# A nanobody against a Pseudomonas YbjN domain protein

The target is a YbjN domain-containing protein from Pseudomonas, possibly just one domain of it. Its site consists mainly of beta strands and adjoining loops, with hydrophobic side chains flanked by charged ones.

Target sequence: MSIKKKKFRSLLASLNYDIDEVEDGVIYFKSENFIYRLIFEGGNNGFVGFGFSVAIDEVDNNVGQQEVERYINSTYKIMKCFYDDAGLVLSCEGFAINDEEFIRLAKFSVASMSYAYAELCEKFPSAV

Starting nanobody: QVQLVESGGGLVQAGGSLTLSCVASGRATGVAVMGWFRQAPGKEREFVAAILWSVGITNYADSVKGRFTISRDDAKNTVYLQMNSLKPEETAVYYCAANKVWRLPTSDEGIDYWGQGTQVTVSS

In silico complex, binder last:
């Protein structure tokens, strides 16, 4: 396990997230039974990404899917929303040069993605 | 729509083993998590086990940890529940369940798809 992975596991555990790890450069963790991922492979200078996914039967960039992307991308800070082959992706990416900044970013990202998902279920139920 | 079809239920002696299967037909790419619930007569349906399909992350009810194993076969769009050291109180209808969101359930709330169920009877 790399030095970065060990450090990030410890920081996520300090937030009482349940850690599950299956890949290099990615830590999967749970908060309130939702599964998130921390992506740090290929990142330099403290840049990390947090992700959340919903499986979608058919990603075809229809009006509903385009509306979801536009809504999240224009409404939320530091969050990207896009559909890939597997479905809807929410991604919060940021710069964290020390442990305190990482913890703040992790908490913000998990809260924001959780809130966004709940909002999408209410406002765009056919697209999630 | 995703349809879930269970198989493998039946009668087994206490201490015995049984493997349940659930095939997801239709658009399997619309499912992120698959799992199992069970309902004994006169009881509420309870969580047994679940697996996040793409990564293989699992969760188990405390009552089955160490005895039950959930696994998947990507090629067949099938999830398996290997049940070992079965107890008479585990007699129930076992339901396959699936969700679109990356969430491992702990209750039957918010489940997107259900199978019809398969009976497991554990005799003493």
């Amino acid at each position: 396990m790399s030095i970065k992975k060990k450090k990030f596991r410890s920081l996520l555990a300090s937030l009482n997230y349940d850690i599950d790890e299956v890949e290099d450069g990615v830590i999967y963790f749970k908060s309130e039974n939702f599964i998130y991922r921390l992506i740090f492979e290929g990142g330099n200078n403290g840049f990390v990404g947090f992700g959340f996914s919903v499986a979608i039967d058919e990603v075809d960039n229809n009006v509903g899917q385009q509306e979801v992307e536009r809504y999240i991308n224009s409404t939320y800070k530091i969050m990207k929303c896009f559909y890939d082959d597997a479905g809807l992706v929410l991604s919060c990416e940021g710069f964290a040069i020390n442990d305190e900044e990482f913890i703040r970013l992790a908490k913000f990202s998990v809260a924001s993605m959780s809130y966004a998902y709940a909002e999408l279920c209410e406002k765009f139920p056919s697209a999630v | 729509q995703v349809q879930l079809v269970e198989s493998g239920g039946g009668l087994v002696q206490a201490g015995g083993s049984l493997t349940l299967s659930c095939v997801a037909s239709g658009r399997a790419t619309g499912v992120a998590v698959m799992g199992w619930f069970r309902q004994a007569p006169g009881k509420e349906r309870e969580f047994v086990a679940a697996i996040l399909w793409s990564v293989g992350i699992t969760n188990y009810a405390d009552s089955v940890k160490g005895r039950f194993t959930i696994s998947r076969d990507d090629a067949k769009n099938t999830v398996y529940l290997q049940m070992n050291s079965l107890k008479p109180e585990e007699t129930a209808v076992y339901y396959c369940a699936a969700n679109k969101v990356w969430r491992l359930p702990t209750s039957d709330e918010g489940i997107d798809y259900w199978g019809q169920g398969t009976q497991v009877t554990v005799s003493s």

Numbering is sequential along each chain, with no antibody scheme. All structures and binding effects described here are computed, not measured.

Initially, the binder's CDR3 makes backbone hydrogen bonds with target N33, I35, S53 and A55. CDR2 lies against target Y28 and I35, and CDR1 reaches target D57. Each step mutates the best design so far and is compared with it.

## The loops at target N33 and D57

The first step is R103M, replacing a CDR3 arginine that rests against target N33 and F34. Predicted affinity is lower. The model cannot place this variant reliably, so the cause is unclear.

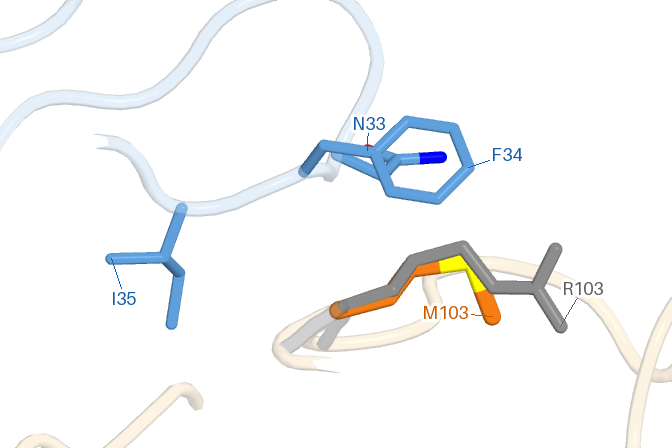
R103M beside target N33, F34 and I35, with the old side chain gray, the new one orange and target residues blue. Here and below, any dashes link polar atoms that lie close in one sampled model; the text goes by what most predictions agree on, which may be fewer bonds.

G30Y changes a CDR1 glycine that grazes target A55, I56 and D57. Predicted binding is much weaker, with no dependable pose. A large ring may not fit so near the target loop.

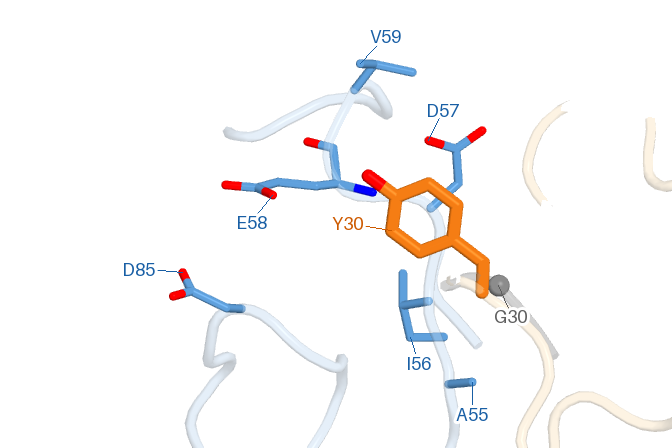
G30Y near target A55, I56, D57 and E58.

L104F alters a CDR3 leucine that packs against target I35 and shares a backbone hydrogen bond with target N33. The variant is a better predicted binder and is carried forward. Phenylalanine keeps both contacts and adds target K30, probably because its broad ring can cover the isoleucine and the lysine's hydrocarbon stem together.

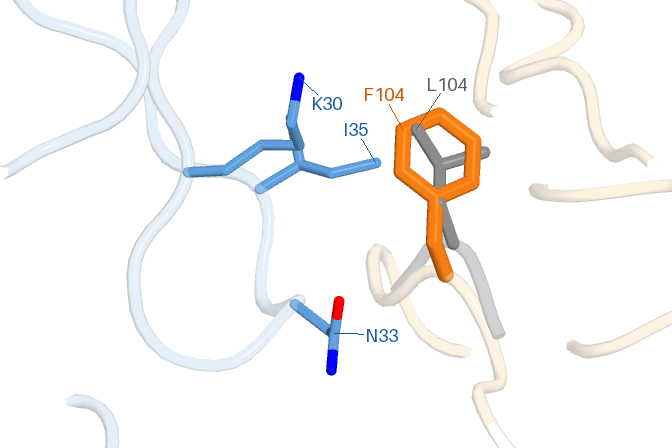
L104F with target K30, N33 and I35.

Next comes T29G+V101A+F104R. Here T29 brushes target A55, D57 and A86, V101 packs against target F52 and Y117, and F104 covers target K30 and I35. The combination scores far below the best design so far and has no reliable pose. Lost hydrophobic surface or a positive charge near target K30 could be responsible, but the effects cannot be separated.

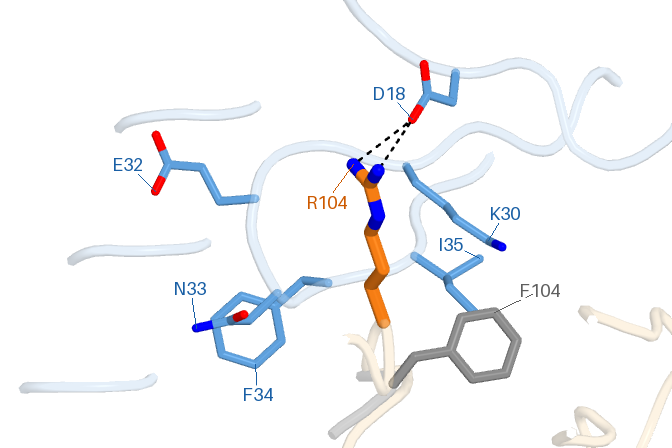
F104R near target K30, N33, F34 and I35.

## Around target I35, Y28 and A55

V33N replaces a CDR1 valine in marginal contact with target I35. Predicted affinity is far lower, and the placement is uncertain. So faint a contact hardly explains this; the valine may instead support the binder's own loops.

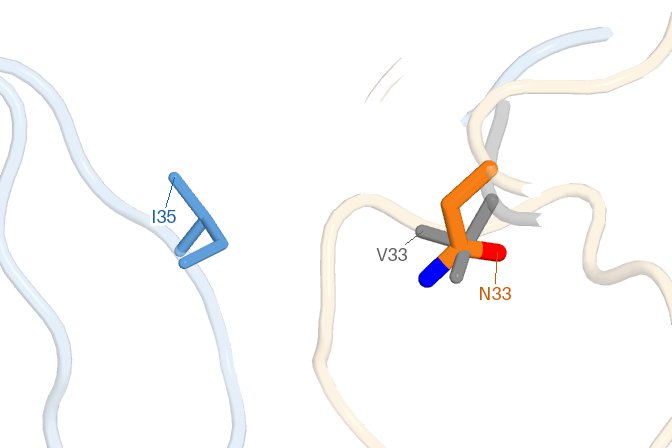
V33N beside target I35.

In R27D+V33I+V55L, the original R27 has no consistent partner, V33 skims target I35, and CDR2's V55 lies against target V22 and Y28. The variant underperforms badly in silico. I33 still only skims its neighbor, L55 retains just target Y28, and D27 sits against target D57. Repulsion between the aspartates is plausible, though no mutation is tested alone.

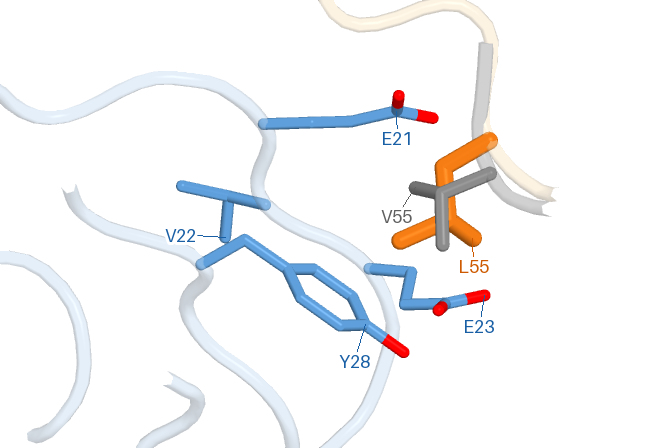
V55L with target E21, V22, E23 and Y28.

K100G removes a CDR3 side chain. The lysine packs against target A55, pairs with its backbone, and hydrogen-bonds to the backbone of target V128. Predicted binding is stronger, and the mutation stays. Glycine keeps only the backbone bond to target A55, while binder V101 gains contact with target V54. Shedding the long side chain may let CDR3 settle closer.

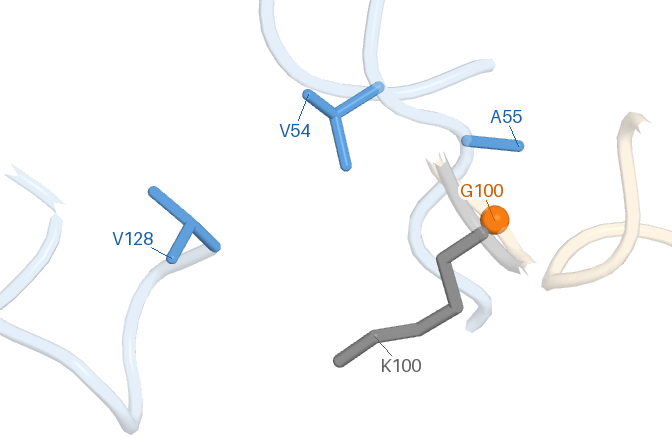
K100G with target V54, A55 and V128.

## The strand edge from target N33 to I35

V31A+L52P+R103G alters a light touch on target A55, packing against target I35, and packing against target N33 and F34, respectively. This is a much poorer predicted binder, without a trustworthy pose. All three mutations remove side-chain bulk, and proline may also distort CDR2, so the cause remains open.

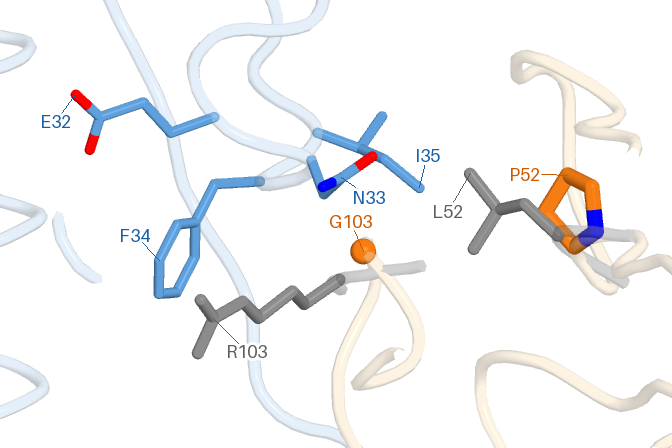
R103G and L52P near target N33, F34 and I35, with the variant overlaid on the earlier design's pose.

R103M returns, now alongside F104 and G100, with the arginine still against target N33 and F34. Predicted affinity is again lower. Methionine keeps both partners, so the contacts do not explain the decline.

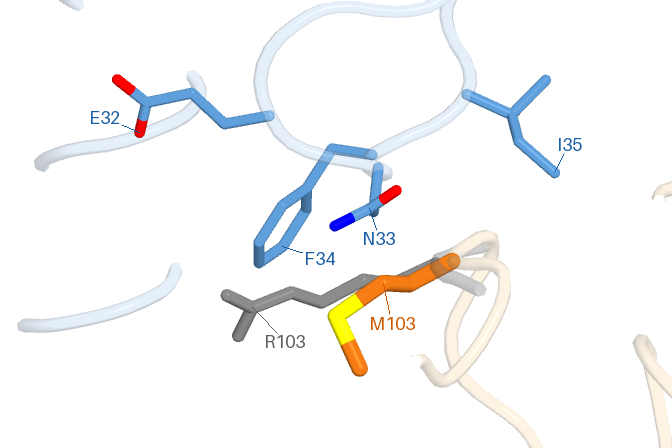
R103M with target E32, N33, F34 and I35.

The next step is V31L+L52N+N59I. V31 and N59 only graze target A55 and N33, respectively, while L52 packs against target I35. Predicted binding is far weaker, and no reliable pose emerges. A polar asparagine may suit the target's isoleucine poorly, but either accompanying mutation could matter too.

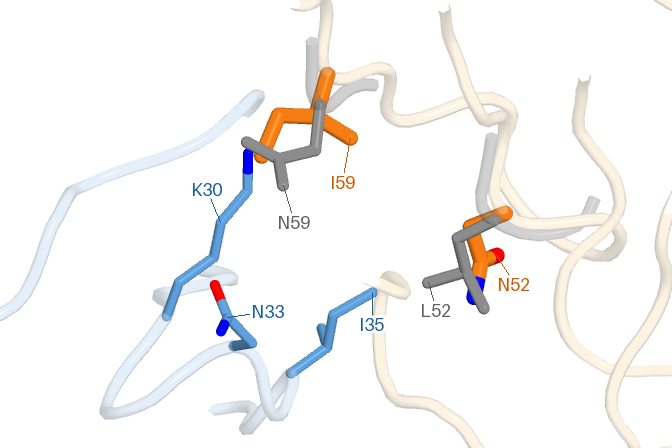
L52N and N59I near target K30, N33 and I35.

## The hydrophobic patch and its borders

V101E puts a charged residue where valine nestles against target F52, V54 and Y117. It underperforms in silico. Glutamate touches and hydrogen-bonds to target Y117 but loses the other two partners. One hydrogen bond probably cannot repay the lost packing and the cost of drawing a carboxylate out of water.

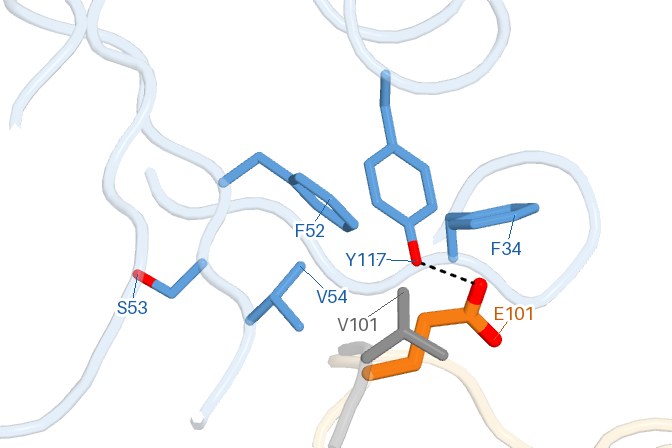
V101E with target F34, F52, V54 and Y117.

R103Y offers an aromatic ring in place of the arginine against target N33 and F34. Predicted affinity is much lower, leaving no credible pose. The rigid ring may fit less easily than a flexible chain.

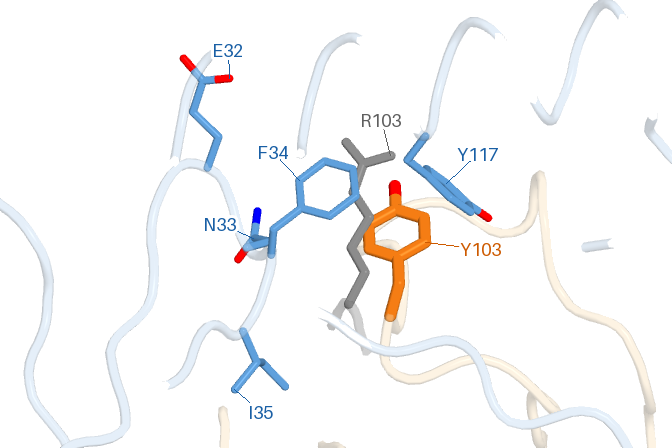
R103Y near target N33, F34 and Y117, overlaid on the earlier design's pose.

G30V adds a branched side chain where glycine lightly meets target A55, I56 and D57. The result is a poorer predicted binder. V30 packs against target I56 and D57, and binder R27 also reaches that aspartate, but binder V101 loses target V54. As with tyrosine, added bulk here may disturb the fit.

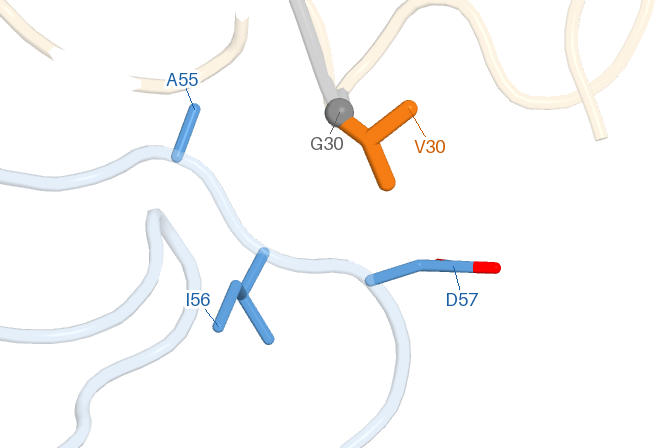
G30V with target A55, I56 and D57.

W53V+N99I+R103M combines two positions lacking steady target contact with the arginine against target N33 and F34. It outperforms the best design so far in silico, and all three mutations are kept. V53 and I99 still have no steady partner, M103 keeps the arginine's two, and binder T29 gains a hydrogen bond to the backbone of target E58. Since R103M alone lowered predicted affinity, the gain likely needs one or both companions, perhaps through reshaped binder loops.

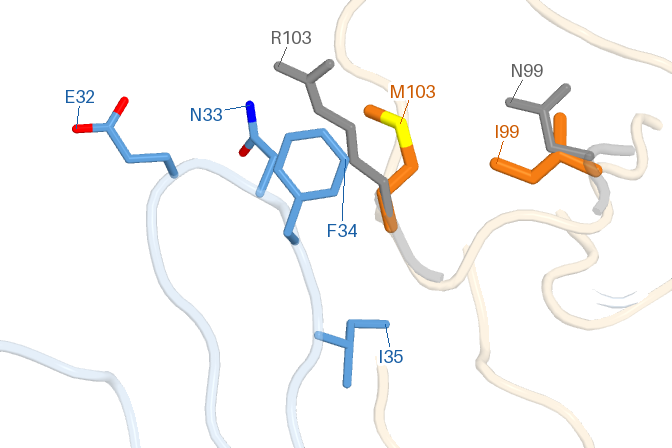
R103M and N99I, shown with target E32, N33, F34 and I35.

## Contacts around target Y28, Y117 and K30

V55D changes the CDR2 valine now resting on target E21 and Y28. Predicted binding is much weaker, and the pose is unresolved. Aspartate probably suits neither the tyrosine's ring nor the nearby acidic residues.

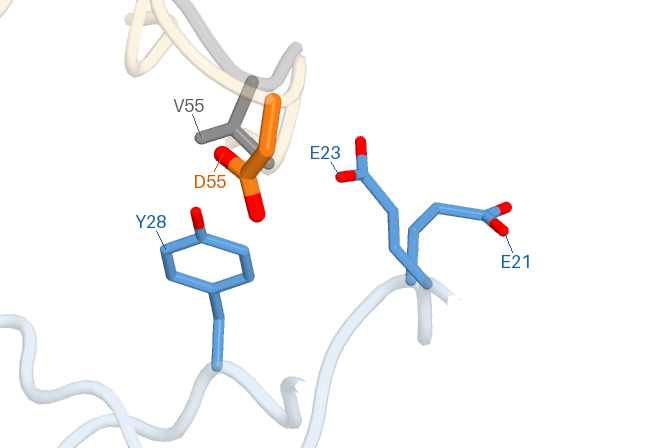
V55D near target E21, E23 and Y28.

In G30S+V33T+V101R, G30 grazes target A55, I56 and D57, V33 grazes target I35, and V101 packs against target F34, F52, V54 and Y117. The variant scores far below the best design so far. S30 touches target D57, T33 has no steady partner, and R101 loses both phenylalanines. Binder T29 also loses its hydrogen bonds to target D57 and E58, and binder V55 leaves target E21. Charge in the hydrophobic patch is a plausible cause, though not an isolated one.

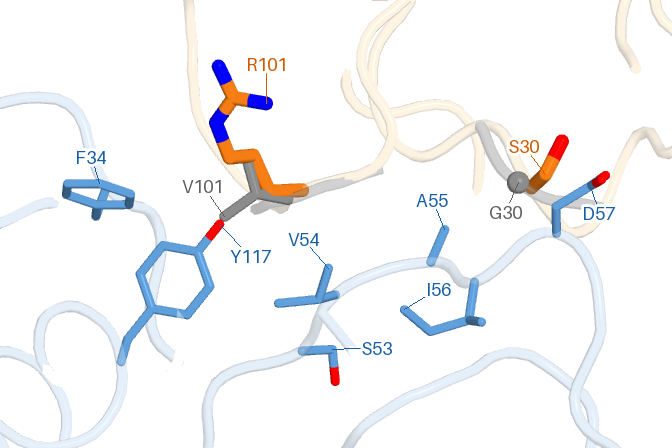
V101R and G30S with target F34, V54, D57 and Y117.

F104G removes the ring covering target K30 and I35, at a position whose backbone bonds to target N33. Predicted affinity is far lower, with no convincing pose. Glycine could still form that bond, so lost packing or extra flexibility is the likelier explanation.

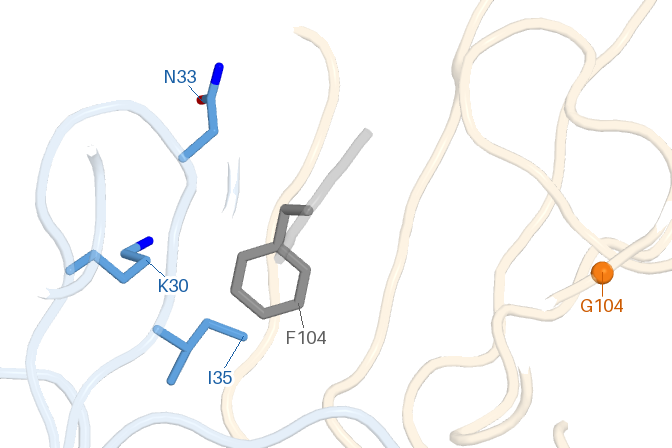
F104G near target K30, N33 and I35, overlaid on the earlier design's pose.

## What this target wants

The best design overall carries W53V+N99I+K100G+R103M+L104F. It is a far better predicted binder than the start, with a confidently modelled interface.

Final nanobody: QVQLVESGGGLVQAGGSLTLSCVASGRATGVAVMGWFRQAPGKEREFVAAILVSVGITNYADSVKGRFTISRDDAKNTVYLQMNSLKPEETAVYYCAAIGVWMFPTSDEGIDYWGQGTQVTVSS

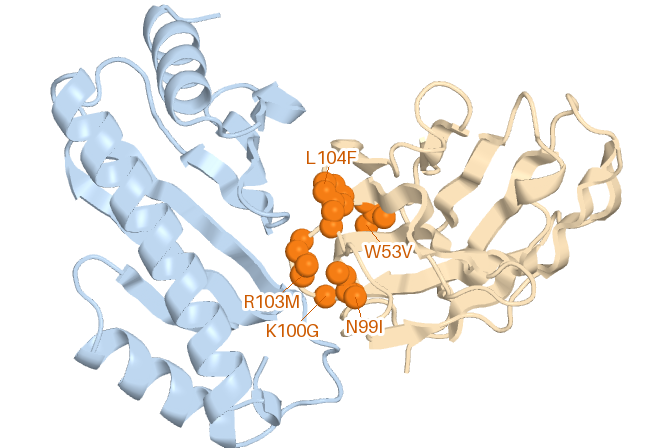
The final complex, with the target pale blue, the binder pale orange and side chains differing from the start as orange spheres.

The predictions favor a CDR3 that pairs with the target's backbone and covers its hydrophobic surface. Binder W102, never mutated, bonds to the backbones of target I35 and S53 and packs against both, along with target Y28, R37 and F52. Around it, the favored residues are glycine at 100, a compact nonpolar valine at 101 and an aromatic phenylalanine at 104. Position 103 depends on context: arginine beats methionine in silico as a single swap, yet methionine belongs to the best combination.

In CDR2, the predictions favor keeping nonpolar L52 against target I35, and V55 and I57 against target Y28, though of these only position 55 was mutated alone. In CDR1, binder T29 hydrogen-bonds to target D57 and E58, and binder R27 forms a salt bridge with the latter.

The predictions argue against bulk at binder position 30, asparagine at 33, aspartate at 55, charge at 101, tyrosine at 103 and stripping the side chain from 104.